The target is a bacterial protein, alkyltransferase-like protein 1: MTDQKFAKIHALVALIPLGEVASYGQIAAHIPGVTARLVGFAMAGLGHGRPGSGDMGDEHAGDEAAIPWHRVVNAKGTISGHAGAAEQRRRLEAEGIHFDAHHRLDLKKHGWSGPDPLTLMDLGLDPETAFTS

The starting design is a 93-residue minibinder: SDELKALVDEVQAKADEVGEENMKPKKYRHTLETLAFIRRSIALARAGLGFPPETQRALERVYTRLLRAMMRFLERAQRRAEAGLTPEDYDDQ

Predicted starting complex, target first:
């Protein structure tokens, strides 16, 4: 079900450390039946900086609002054109990530190595995906 | 099972052969922690402190798939090292 897929996407994205980033495809690779596009949709649902978008939760909606959607970028190391692009860049720069003259961050330098296999098991995901490339 | 323990030993030997310097630090750590965890699970099962037999068999199937994936990863890391590449020279997921 889509709710289970979104929950797993959110759980994985929450693991990305401050100062590191993951691509949409990297997140998708750990979850059966999830594409980079669905990960992008899930990040947009967390409110890519849009006023009034999607957040109708109670006082504890902060659980989803605390998910670091800004740490998910495209495979080129750029921020896709969306309403939250300026805010995403600001957050990443505040975390010590540098964008070059072409507006690219260095995925080799700032890229997340992915979740450990034991954490994947705890999330009900296949731990072997920690070692596939 | 004895076959699983042999596979753990084989993956450990390959990790030692490839070496820490030929993997990103977190991948090396993940490799070692996973091997240690599986060894502990096997040891507990042999001491009668593991999960019920059906659950233990299911876990060992998961461990086998994981160890095979780890072996393939280590073989790729070894080939890259033999080609003179460092972990920083290639995209790693």
């Amino acid at each position: 079900m889509t709710d289970q897929k979104f929950a797993k996407i959110h759980a994985l994205v929450a693991l990305i450390p401050l100062g590191e980033v993951a691509s949409y495809g990297q997140i998708a690779a750990h979850i059966p039946g999830v594409t980079a596009r669905l990960v992008g949709f899930a990040m947009a649902g967390l409110g890519h900086g849009r006023p009034g978008s999607g957040d109708m939760g109670d006082e504890h909606a902060g659980d989803e609002a605390a998910i670091p959607w800004h740490r998910v970028v495209n495979a080129k190391g750029t921020i896709s054109g969306h309403a939250g692009a300026a805010e995403q860049r600001r957050r990443l720069e505040a975390e010590g990530i540098h964008f070059d003259a072409h507006h690219r961050l260095d995925l080799k330098k700032h890229g997340w190595s992915g979740p450990d296999p034991l954490t994947l098991m705890d999330l009900g995901l296949d731990p072997e995906t920690a070692f596939t490339s | 099972s004895d076959e699983l323990k042999a596979l753990v030993d084989e993956v450990q030997a390959k990790a030692d052969e490839v070496g820490e310097e030929n993997m990103k630090p977190k991948k090396y750590r993940h490799t070692l922690e996973t091997l240690a965890f599986i060894r502990r699970s096997i040891a507990l099962a042999r001491a009668g402190l593991g999960f019920p037999p059906e659950t233990q068999r299911a876990l060992e199937r998961v461990y086998t798939r994981l160890l095979r994936a780890m072996m393939r990863f280590l073989e790729r890391a070894q080939r890259r090292a033999e080609a003179g590449l460092t972990p920083e020279d290639y995209d790693d997921q």

The site lies mainly in the target's C-terminal stretch, where the hydrophobic Pro117, Leu118, Pro127 and Phe131 sit among acidic side chains and exposed loop backbone. The binder meets this surface with its second and third helices. All structures here are computed, and every effect on binding is a prediction rather than a measurement. Each edit is made on the working design, the best one up to that point.

## Design 1: K26D

K26D, in helix 2, is predicted to strengthen binding and enters the working design. The binder's Lys26 forms a salt bridge with target Glu20 and rests against target Ser113. Aspartate keeps the serine contact but puts a negative charge near the glutamate. That would ordinarily be unfavorable, so these contacts do not explain the gain.

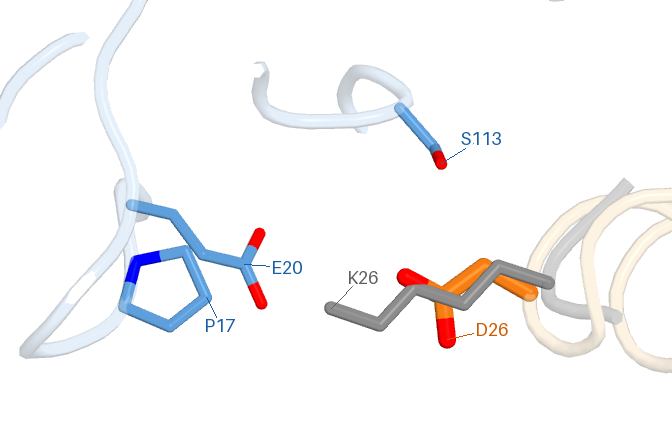
K26D is shown with the old side chain in gray, the new one in orange, and target Pro17, Glu20 and Ser113 in blue. Each close-up shows one of several predicted models, with close polar atoms joined by dashes; a bond that most other predictions lack is treated as absent in the text.

## Design 2: K27Y

K27Y comes out behind in the prediction and is dropped. From helix 2, the binder's Lys27 hydrogen-bonds to the backbone of target Ser113 and Ala130. Tyrosine keeps only the Ser113 bond, and a new bond from binder Asp26 to that serine does not make up the difference. A flexible amine probably reaches both loop segments more easily than a rigid phenol.

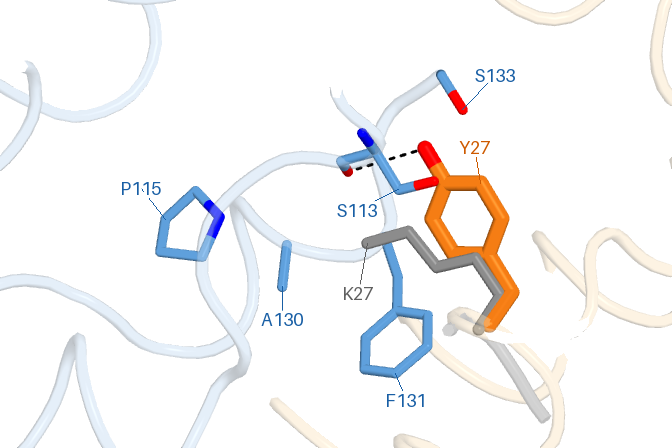
K27Y is shown with target Ser113, Pro115, Ala130, Phe131 and Ser133.

## Design 3: T31V

With T31V, predicted binding is essentially unchanged. The binder's Thr31, in helix 2, only grazes target Phe131. Valine settles against that ring, as does the neighboring binder His30, but the added contact brings no clear benefit and threonine stays.

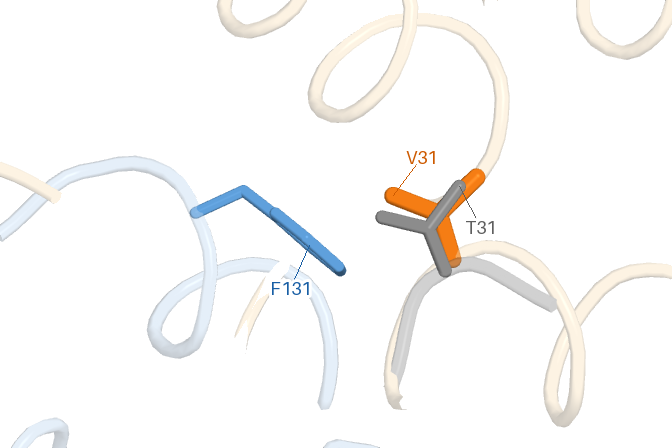
T31V is shown beside target Phe131.

## Design 4: R65H

R65H, in helix 3, is predicted to weaken binding. The binder's Arg65 makes a salt bridge with target Glu128, which the shorter, mostly neutral histidine scarcely reaches. Binder Val62 also loses contact with target Pro127. Arginine is retained, and its length and charge probably suit this acidic loop.

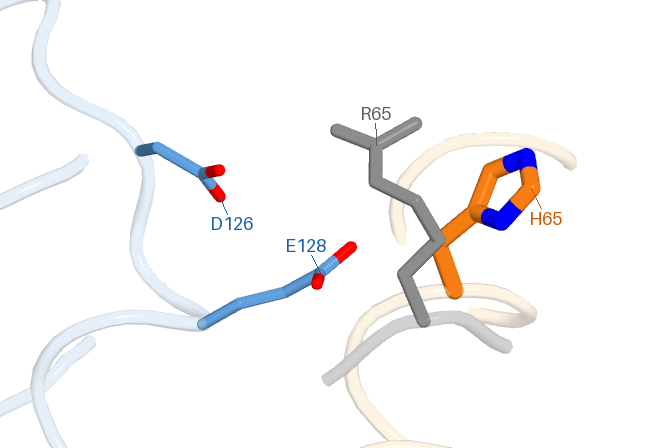
R65H is shown with target Asp126 and Glu128.

## Design 5: F73W

F73W ranks level with the working design and is not kept. Either aromatic side chain at this helix 3 position lies against target Phe131. With tryptophan, binder Lys27 also meets that ring and binder Tyr63 meets target Met121. There seems to be room for a larger ring, but no need for one.

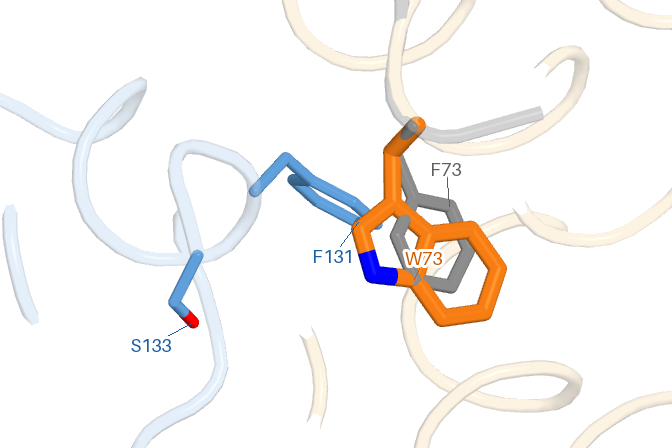
F73W is shown with target Phe131 and Ser133.

## Design 6: E33Q

E33Q makes little difference to predicted binding, so glutamate remains. The binder's Glu33, in helix 2, just brushes target Leu118, and glutamine does likewise. Removing the charge while keeping the length appears to accomplish little.

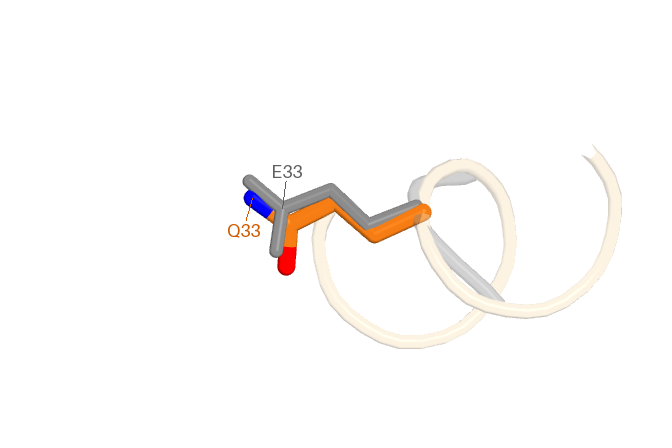
E33Q is shown with no target residue near enough to draw.

## Design 7: T34W

T34W gives a far poorer predicted binder and is discarded. The binder's small Thr34, in helix 2, sits against target Pro117. With tryptophan, the complex cannot be modelled reliably, so there are no new contacts to compare. A likely reason is that the bulky indole does not fit where the helix approaches the target closely.

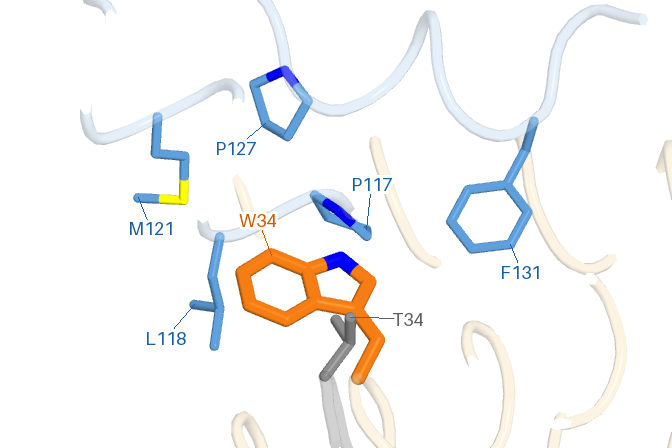
T34W is shown with target Pro117, Leu118, Met121, Pro127 and Phe131.

## Design 8: R76S

Predicted binding holds steady with R76S. The binder's Arg76, in helix 3, hydrogen-bonds to the backbone of target Phe131 and Ser133, whereas serine makes no lasting contact. Bonds to an exposed chain end may be worth little because water competes for them. The working design keeps arginine.

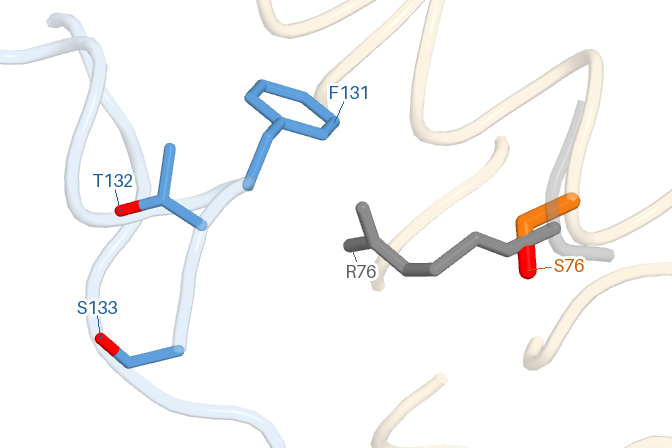
R76S is shown with target Phe131, Thr132 and Ser133.

## Design 9: E33N

E33N comes out far ahead in the prediction and joins K26D in the working design. Where the binder's Glu33 skims target Leu118, Asn33 lies against target Ser113, and the binder shifts on the target. Binder Arg29 gains hydrogen bonds to the backbone of target Leu107 and Gly111, while binder Asp26 moves from target Ser113 to target Gln26. In exchange, binder Lys27 loses its bond to the target's Ser113 backbone, and binder His30 leaves target Asp116.

Glutamine also removes the charge, without benefit, so neutrality alone is not enough. The shorter amide plausibly lets helix 2 seat itself better along the target loop.

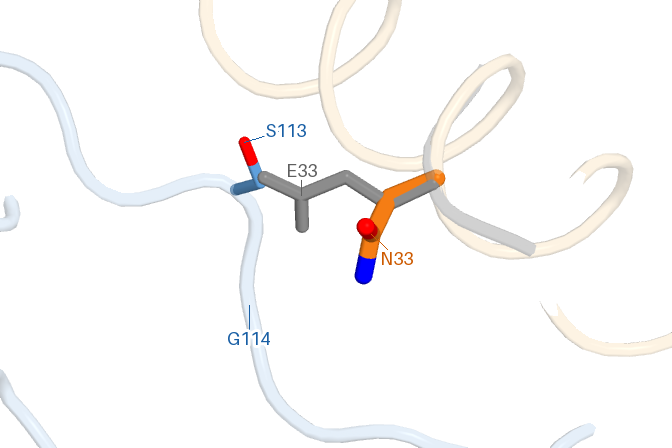
E33N is shown with target Ser113 and Gly114, the old binder superimposed on the new pose.

## Design 10: Q93M

Q93M ranks neither higher nor lower and is left out. At the binder's C-terminus, neither glutamine nor methionine engages the target consistently. Binder Arg76 gains a hydrogen bond to the backbone of target Thr132, with no evident return.

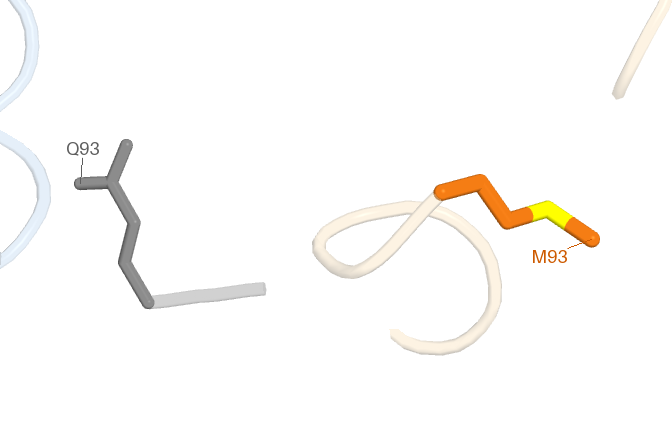
Q93M is shown with the old binder superimposed on the new pose and no target residue near enough to draw.

## Design 11: F37H

F37H leaves predicted binding about where it is. The binder's Phe37, in helix 2, covers target Asp116, Pro117 and Leu118, and histidine touches the same residues. A flat ring may matter more here than strong hydrophobicity. Phenylalanine stays.

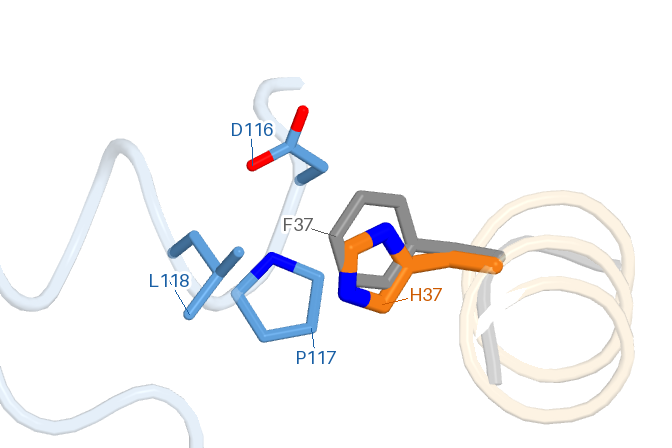
F37H is shown with target Asp116, Pro117 and Leu118.

## Design 12: T31A

T31A yields a comparable predicted binder and is not adopted. Although smaller, alanine makes closer contact with target Phe131 than threonine does. The threonine's hydroxyl and branching both appear dispensable.

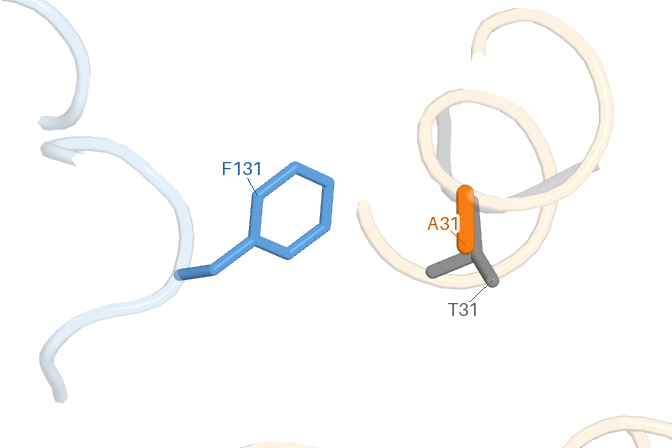
T31A is shown beside target Phe131.

## Design 13: T31M

T31M comes out even in the prediction, and threonine again remains. Methionine turns the glancing contact with target Phe131 into a fuller one, and binder Thr34 regains contact with target Pro117. Since valine, alanine and methionine all fare like threonine, binder position 31 seems permissive.

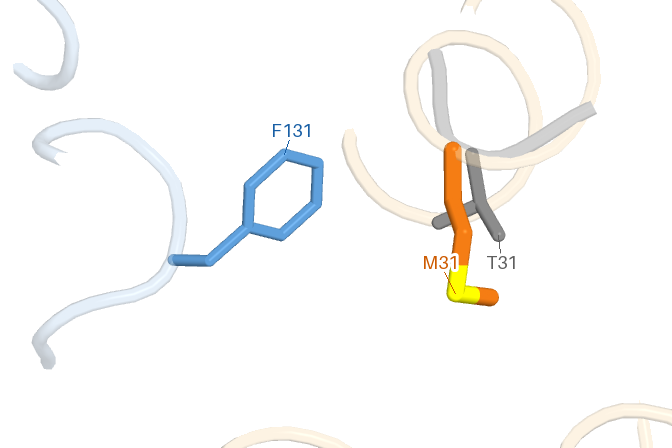
T31M is shown beside target Phe131.

## Design 14: F37Y

F37Y has no clear effect on predicted binding and is set aside. Tyrosine preserves phenylalanine's contacts with target Asp116 and Pro117 but loses Leu118, while binder Arg76 gains a bond to the backbone of target Thr132. As with histidine, a more polar ring seems acceptable.

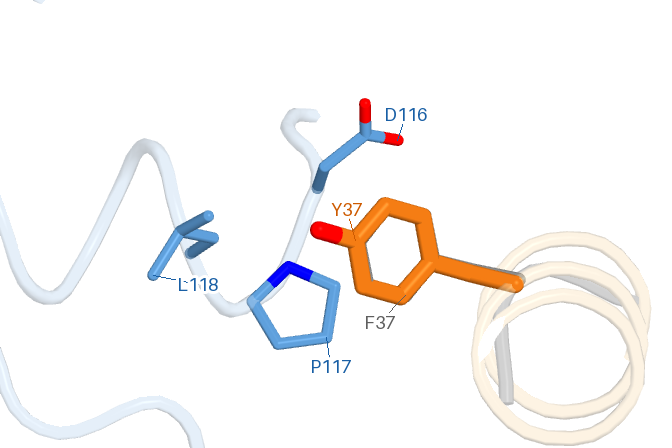
F37Y is shown with target Asp116, Pro117 and Leu118.

## Design 15: H30F

H30F ranks alongside the working design, which keeps histidine. The binder's His30, in helix 2, nestles among target His30, Gly114, Pro115 and Phe131 and hydrogen-bonds to the backbone of target Ser113. Phenylalanine gives up the bond, keeps the other contacts and adds target Ala130. Extra nonpolar contact may offset the polar loss.

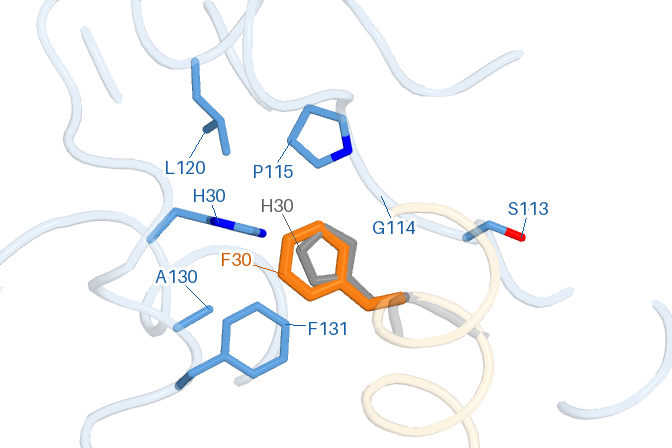
H30F is shown with target His30, Ser113, Gly114, Pro115, Leu120, Ala130 and Phe131.

## Design 16: L59I

Predicted binding is much the same with L59I, which is not carried forward. Both leucine and isoleucine reach target Leu118 from helix 3, suggesting that this hydrophobic contact tolerates either branching pattern.

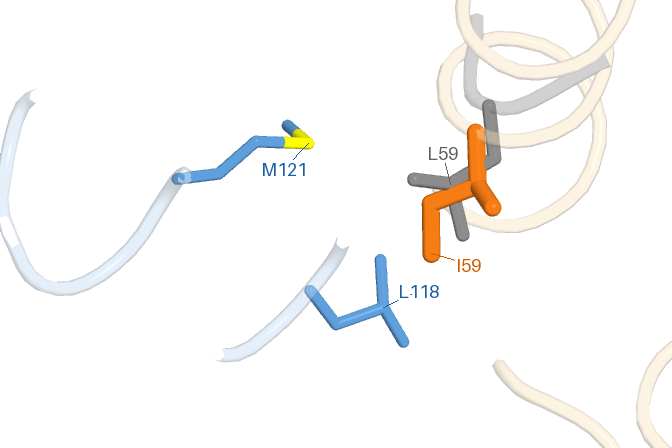
L59I is shown with target Leu118 and Met121.

## What the target asks of a binder

The best design, K26D/E33N, ranks far higher than the start and has a confidently predicted interface: SDELKALVDEVQAKADEVGEENMKPDKYRHTLNTLAFIRRSIALARAGLGFPPETQRALERVYTRLLRAMMRFLERAQRRAEAGLTPEDYDDQ

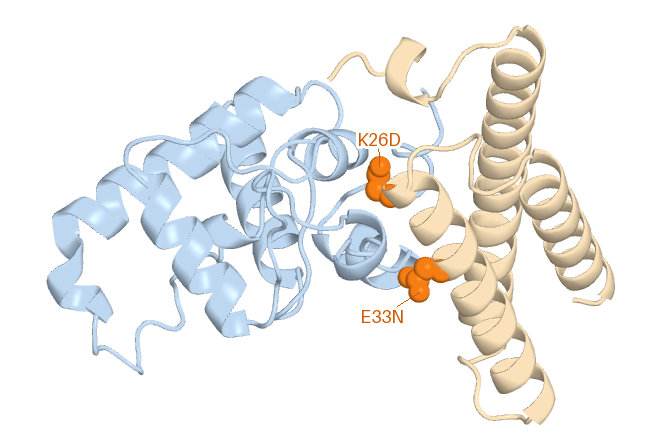
The whole final complex is shown with the target in pale blue, the binder in pale orange, and the K26D/E33N side chains as orange spheres.

The predictions favor a binder that covers the target's hydrophobic patch with aliphatic and ring side chains. Binder His30, Leu66, Met70 and Phe73 surround target Phe131, while binder Phe37, Phe51 and Leu59 meet target Leu118. The alternative rings tried at binder positions 30, 37 and 73 are tolerated, and added contact from position 31 earns nothing.

Around this patch, the predictions favor long, positive binder side chains: Lys27 for the target's loop backbone and Arg65 for target Glu128. Binder Arg29 also bonds to the target backbone, though no edit tests it. Along helix 2, they prefer aspartate to lysine at position 26 and, most strongly, the short, neutral asparagine at 33. The changes to avoid in the binder are tyrosine at 27, histidine at 65 and especially the bulk of tryptophan at 34.